A threonine on an exposed β-strand, offering both its backbone and its hydroxyl for hydrogen bonding, marked this site on an Amphi-Trp domain-containing protein from Halobacteria. Nearby lay an arginine-bearing helix and the glycine-tipped C-terminus. All structures were computed, and each mutation's effect on binding was estimated from a modelled interface rather than measured.

The target sequence was: MTTRIERSFRGISERLVVRYLTNLGGERIAKDTVEGEDWTATFSSETVAIGPSLTLTEVTIVFEEEGESEGKDEGESGETNSDTDDSLESLVDKFAQKAMRAGG

The starting minibinder, 92 residues long, was: GIYAIKRLAKFFLREYFRVIPENPGDREKILAGAIYIHDSIAAFSKKQGYELLKLHLENDEDSLNMYLYLRDKNGNKRVYKVSYYKSDYYNQ

Predicted structure:
Amino acid sequence: MTTRIERSFRGISERLVVRYLTNLGGERIAKDTVEGEDWTATFSSETVAIGPSLTLTEVTIVFEEEGESEGKDEGESGETNSDTDDSLESLVDKFAQKAMRAGG
Amino acid sequence: GIYAIKRLAKFFLREYFRVIPENPGDREKILAGAIYIHDSIAAFSKKQGYELLKLHLENDEDSLNMYLYLRDKNGNKRVYKVSYYKSDYYNQ
């Protein structure tokens, strides 16, 4: 069961990360947190060296599924949601596509 | 001098901005580009009488940024920020 996904990206800023998460329906609720309808993303950054005098920013993001299960379709049988936690993985894939195009 | 170094830095930021969209997801090529920029600026800075102590690259919300940590001929350390703004990127 995938309720938490951690990913790291190099070369992009926290501000750019927030921009991408906002474009995916999130809202920044704290210095380090963006919250969407059914997900939360918590991020931090550090400077990493890729050579003796060359550095990039690395942003690490923890995506977590909110415990929200609306009554619209609570796939009790599981067939309504054929893939468990597919929405979180889909979100992370969409974010990663943007981050990869920005160099991260 | 320092202005020539900064001009070269801005040229690289503009060219790097083109390379990233053309090679999305190719981390090796993107990192190789950063290394090439670093090595080129280090060599040019030395010709200008400076030592490049550190180079930091950042893709930010509004700009691509390069931070140049330089030591001049007198041994003084200075940090220069050179930016290439993404004005066309925000055209939505």

The binder's first strand paired with the target's backbone at Ser53 and Thr55, and further along at Gly11 and Ser13. Its first two helices reached the target's C-terminus. Every mutation was made in the binder, on the best design so far, called the parent sequence.

The first design combined p.Leu57Phe with p.Glu61Lys and was a far poorer predicted binder, with no reliable placement on the target. Leu57 had paired its backbone with target Thr55, while Glu61, in the following loop, had touched target Arg15 and formed a salt bridge with Arg19. Lysine would plausibly be repelled by these arginines, although the two mutations could not be judged separately.

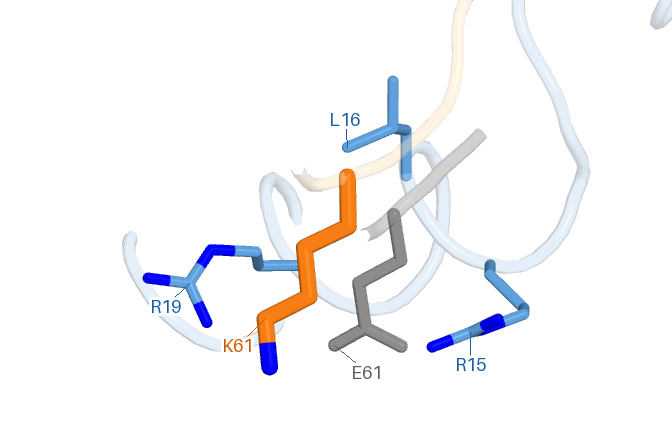
The p.Glu61Lys mutation beside target Arg15, Leu16 and Arg19, with the old side chain gray, the new one orange and target residues blue. Each close-up shows one of several predicted models, with close polar atoms joined by dashes; the text goes by what most predictions agree on, which may be fewer bonds.

With p.Asn59Ser, in the first strand, the modelled interface deteriorated sharply. Serine kept the backbone pairing with target Gly11 and Ser13 but no longer reached Leu16. Binder Ile20, Pro24 and Ile30 also lost contacts with the target's C-terminal region, suggesting that the shorter side chain loosened the surrounding fit.

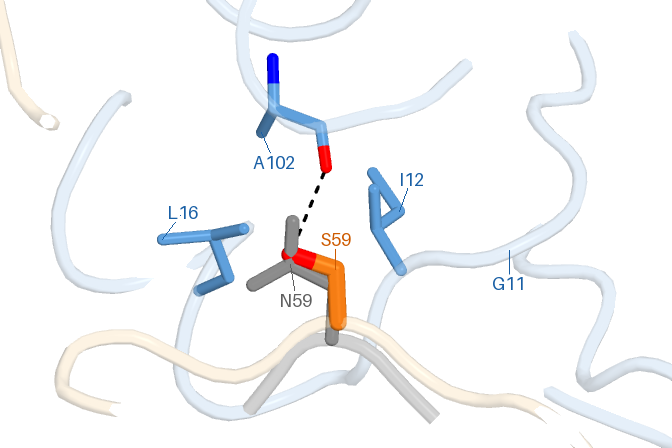
Target Gly11, Ile12, Leu16 and Ala102 around p.Asn59Ser.

The p.Lys86Glu design was expected to be a much weaker binder and yielded no dependable complex. Lys86, in the third helix, had only grazed target Leu16, too little to explain the result.

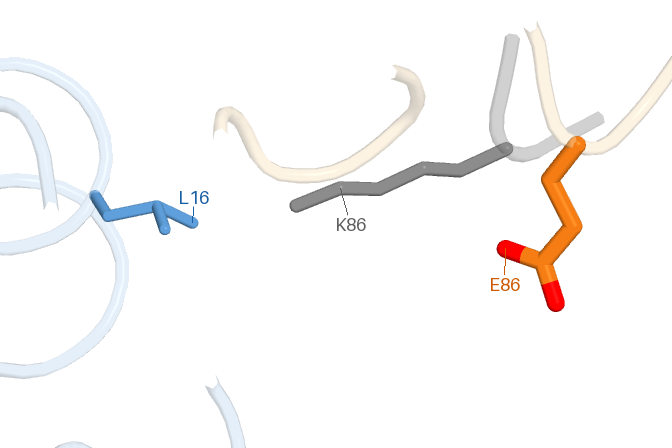
The p.Lys86Glu mutation near target Leu16.

Pairing p.Asn59Ser with p.Asn65Asp gave a far poorer predicted binder. Ser59 lacked asparagine's contacts with target Ile12 and Leu16, and the same C-terminal contacts disappeared as with serine alone. Position 65, in the second strand, had no lasting contact with the target in either form.

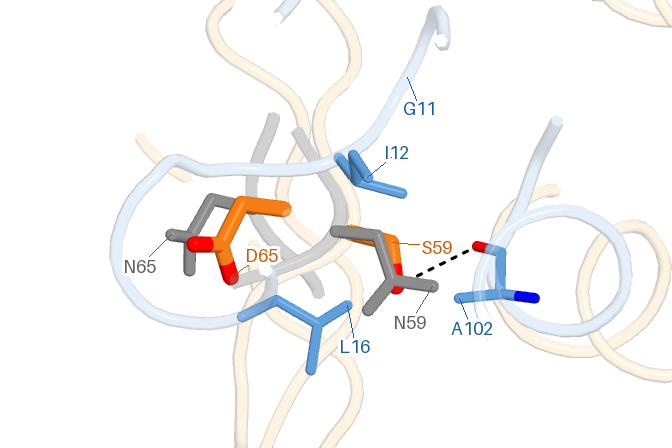
The p.Asn59Ser and p.Asn65Asp design, with target Gly11, Ile12, Leu16 and Ala102.

After p.Ile20Phe, in the first helix, the modelled interface was essentially unchanged. The ring rested against target Arg101, Ala102 and Gly103 just as isoleucine had, apparently finding little use for its extra bulk. The mutation was not kept.

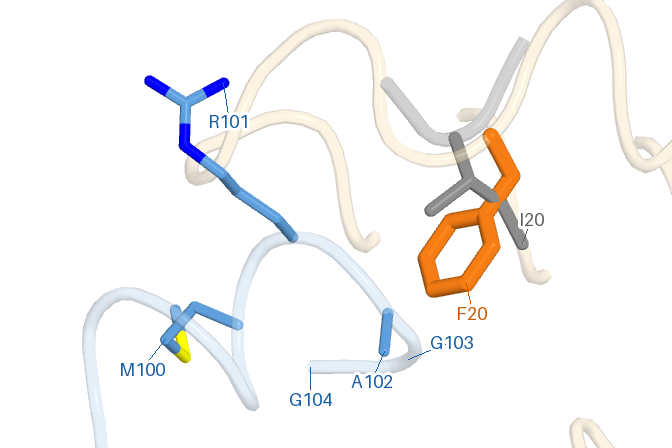
The p.Ile20Phe mutation beside target Met100 through Gly104.

The mutation p.Leu57Val made the modelled interface deteriorate severely, leaving no credible bound arrangement. Leucine had bonded to target Thr55 through its backbone, which valine should also be able to do, so the contacts left this unexplained. The side chain may have helped hold the strand in position.

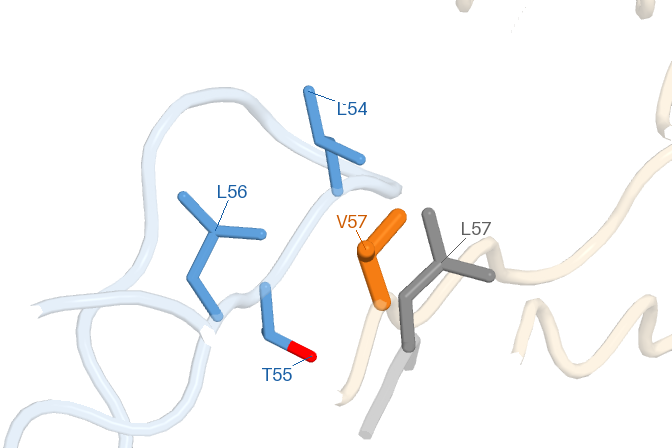
Target Leu54, Thr55 and Leu56 beside p.Leu57Val.

A design carrying p.Ile30Pro and p.Asp60Glu was expected to bind far more weakly and could not be placed with confidence. Ile30, in the second helix, had touched target Gly103, while the loop residue Asp60 had hydrogen-bonded to target Ser13 and formed a salt bridge with Arg15. Proline could have distorted the helix, or the longer acid could have misaligned those bonds.

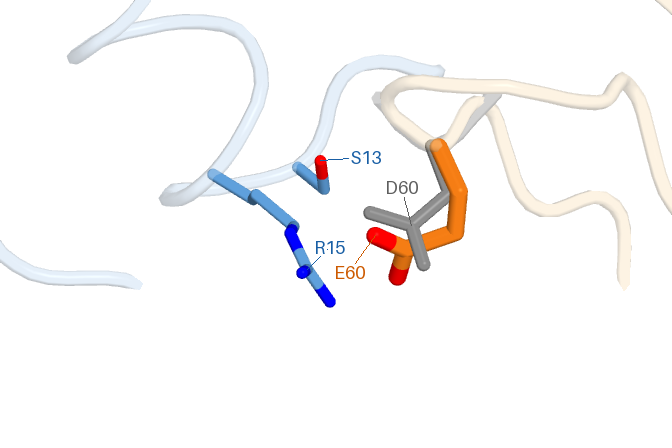
The p.Asp60Glu mutation with target Ser13 and Arg15.

On its own, p.Asn65Asp gave a better predicted binder and became the parent sequence. Aspartate stayed clear of the target, so any benefit was presumably indirect. Binder Glu58 gained a hydrogen bond to target Thr57, but that bond had also appeared in the poorer Ser59 designs and was an incomplete explanation.

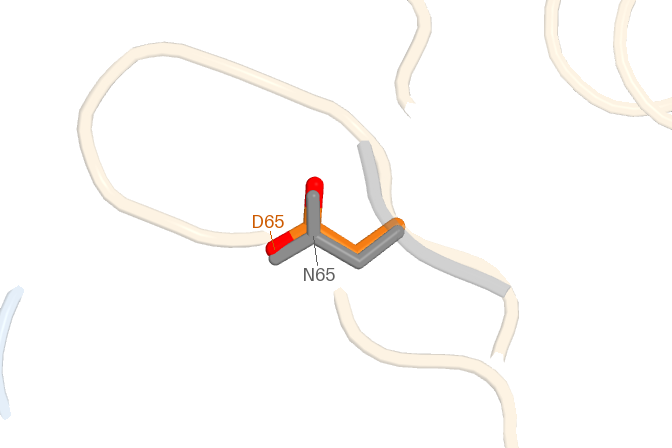
The p.Asn65Asp mutation, with no target residue close enough to draw.

With p.Lys6Ile, the design was expected to be a weaker binder. Neither residue at this position in the first helix engaged the target consistently, and the contacts offered no reason for the decline.

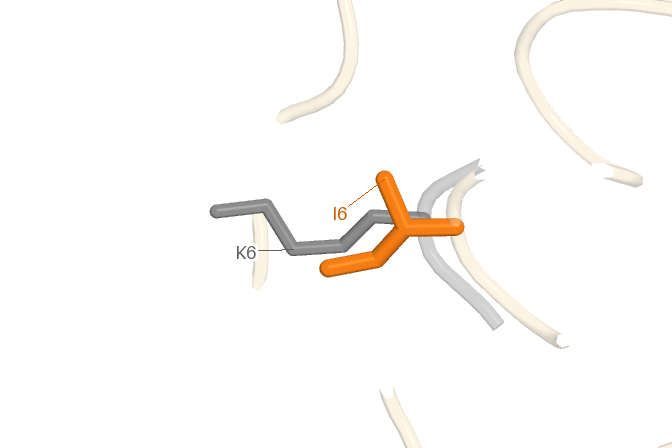
The p.Lys6Ile mutation, with no target residue near enough to show.

The modelled interface deteriorated greatly with p.Asn59Lys. Backbone pairing survived, but the contacts with target Ile12, Leu16 and Ala102 vanished, including the hydrogen bond to the Ala102 backbone. A long, charged side chain seemed ill suited to this largely nonpolar recess.

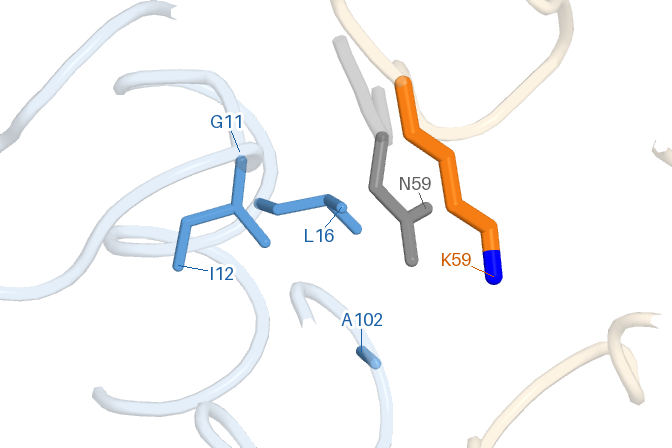
The p.Asn59Lys mutation among target Gly11, Ile12, Leu16 and Ala102.

Together, p.His56Asn and p.Asn59Ser produced a poorer predicted binder. The histidine, in the first strand, had lain across target Thr55, Leu56 and Thr57 and hydrogen-bonded to both threonines. The smaller Asn56 bonded only to Thr55, and Ser59 again fell short of target Leu16. Either loss could have contributed.

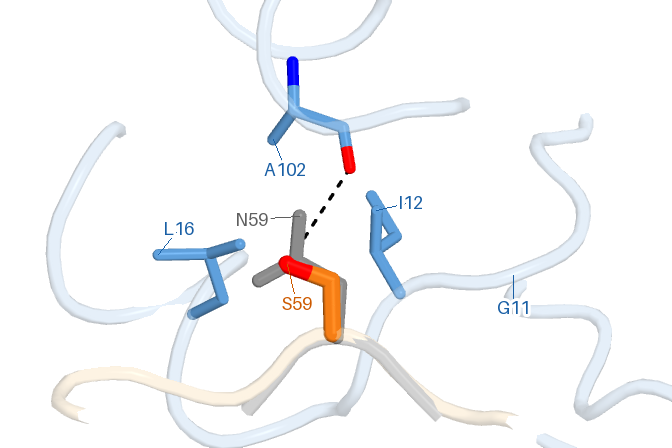
The p.Asn59Ser mutation with target Gly11, Ile12, Leu16 and Ala102.

The combination of p.Lys54Gly and p.Leu57Trp was expected to be a weaker binder. Gly54 gave up lysine's contact with target Thr55, while Trp57 still touched target Leu56 but lost the backbone bond to Thr55. A flexible glycine and a bulky indole might each have disturbed the strand's alignment.

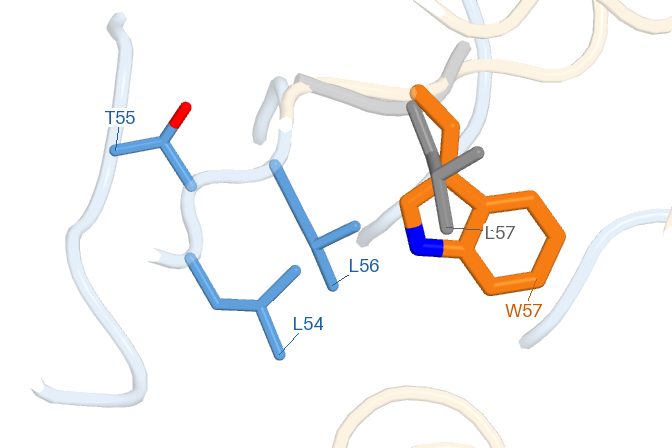
The p.Leu57Trp mutation beside target Leu54, Thr55 and Leu56.

With p.Arg27Gln, in the second helix, the modelled interface improved, and this design became the parent sequence. Arginine had hydrogen-bonded to the backbone of target Ser8 and Gly104 but sat near the like charge of Arg10. In a shifted pose, neutral glutamine lay against target Phe9 and Arg10 and bonded to the latter's backbone. Relief of repulsion probably outweighed the lost contacts, which included binder Asn59's bond to target Ala102.

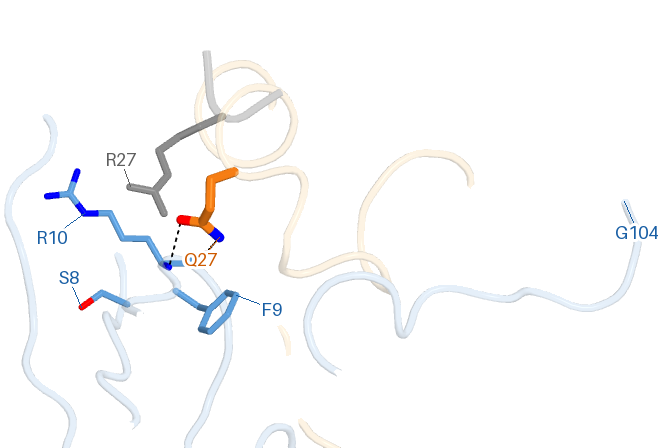
Target Ser8, Phe9, Arg10 and Gly104 around p.Arg27Gln.

Introduced into this parent sequence, p.Asn59Ser gave a much poorer predicted binder. Serine restored the hydrogen bond to the backbone of target Ala102, but that apparently did not make up for losing Leu16.

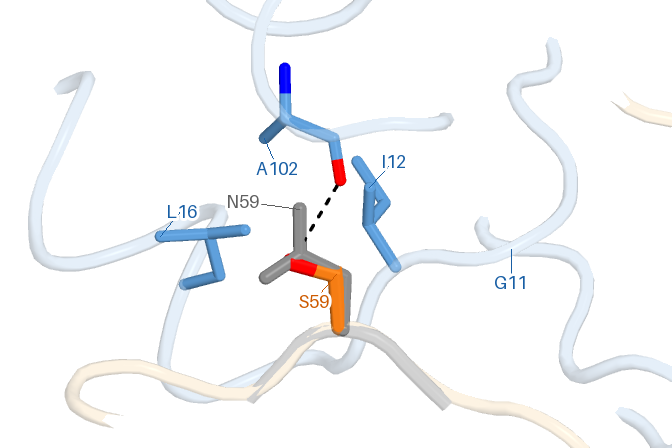
The p.Asn59Ser mutation near target Gly11, Ile12, Leu16 and Ala102.

The modelled interface deteriorated with p.Ile30Val and p.Leu55Gln. Val30, like isoleucine, merely brushed the target near Arg10. Gln55 preserved the strand pairing with target Ser53 and Thr55 and even added contact with Leu54. The contacts did not account for the decline, which may have reflected reduced hydrophobic packing within the binder.

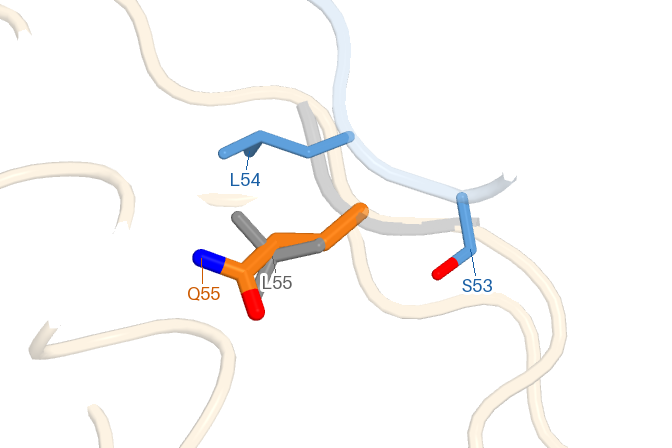
The p.Leu55Gln mutation beside target Ser53 and Leu54.

The p.Phe17Tyr design was about as good a predicted binder as the parent sequence and was set aside. Phenylalanine, in the first helix, had made no persistent target contact, whereas tyrosine touched and hydrogen-bonded to target Arg101. Such a bond may have gained little over one to water.

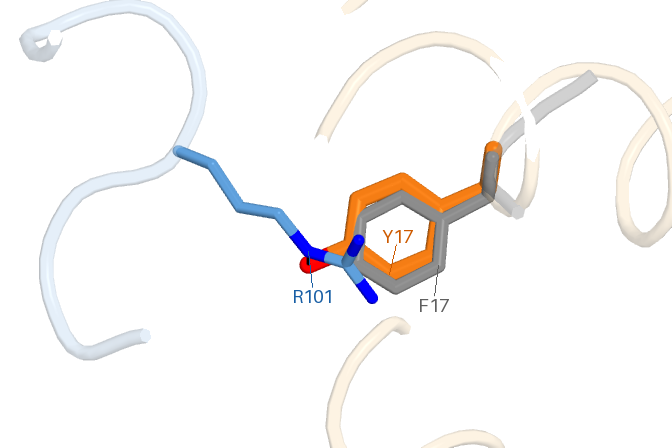
The p.Phe17Tyr mutation with target Arg101.

Combining p.Pro21Lys with p.Asn59Ser yielded a design expected to be a stronger binder, and both mutations entered the parent sequence. Pro21, in the first helix, had scarcely reached target Arg101, but lysine hydrogen-bonded to its backbone. Ser59 still missed target Leu16 and bonded to Ala102. The pose shifted, bringing binder Ile20 against target Gly103 and binder Leu57 against target Leu56, while Gln27 left target Arg10. Because serine alone had fared badly in the same background, Lys21 appeared to make the difference, perhaps through this new seating, although it was never tested alone.

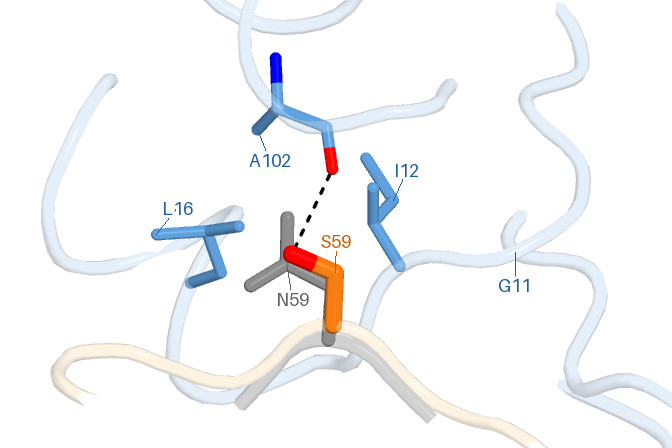
Target Gly11, Ile12, Leu16 and Ala102 surrounding p.Asn59Ser.

The mutation p.Glu58Ser, in the first strand, gave a poorer predicted binder. Glutamate had touched target Ser13, hydrogen-bonded to Thr57 and formed a salt bridge with Arg15. Serine only skimmed that surface, presumably lacking both the reach and the charge.

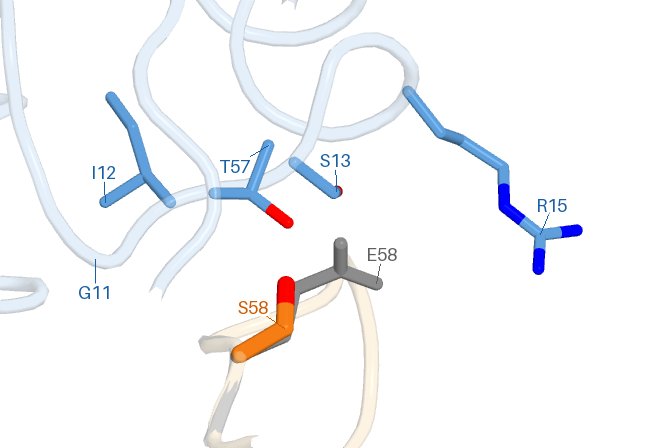
The p.Glu58Ser mutation with target Ser13, Arg15 and Thr57.

With p.His38Tyr, in the second helix, the modelled interface held level, and the mutation was not adopted. Tyrosine kept the contact with target Leu54 and leaned against Ser53 instead of hydrogen-bonding to it. A new backbone bond from binder Leu53 to target Ser53 may have evened the exchange.

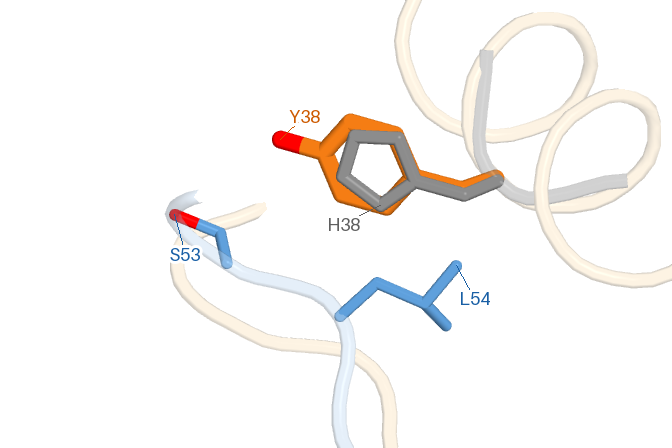
The p.His38Tyr mutation beside target Ser53 and Leu54.

The best design carried p.Pro21Lys, p.Arg27Gln, p.Asn59Ser and p.Asn65Asp. It had a confidently modelled interface and was expected to be a far stronger binder than the starting design.

Its sequence was: GIYAIKRLAKFFLREYFRVIKENPGDQEKILAGAIYIHDSIAAFSKKQGYELLKLHLESDEDSLDMYLYLRDKNGNKRVYKVSYYKSDYYNQ

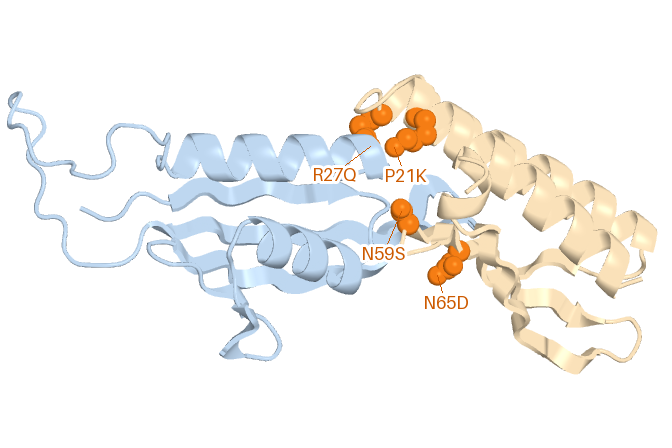
The whole final complex, with the target pale blue, the binder pale orange and side chains that differ from the start as orange spheres.

The predictions favored a binder strand, spanning positions 55 to 59, whose backbone paired with target Ser53, Thr55, Gly11 and Ser13. Its preferred side chains were leucines at 55 and 57 and a histidine at 56 covering both target threonines. Binder Glu58, Asp60 and Glu61 supplied negative charge opposite target Arg15 and Arg19. Position 59 suited a compact polar residue: asparagine in most backgrounds, and serine only alongside Lys21.

In the binder's helices, the predictions favored Lys21 bonding to the backbone of target Arg101 and a neutral Gln27, which finally bonded to target Gly104. Positions 20 and 38 tolerated larger rings without gain, and binder Leu31 and Ile35 covered target Ile50. Away from the interface, Asp65 was preferred, as were the original Lys6 and Lys86. The predictions argued against positive charge facing the target's arginines, lysine at 59, a shortened side chain at 57 or 58 and, less certainly, proline at 30 or glycine in the pairing strand.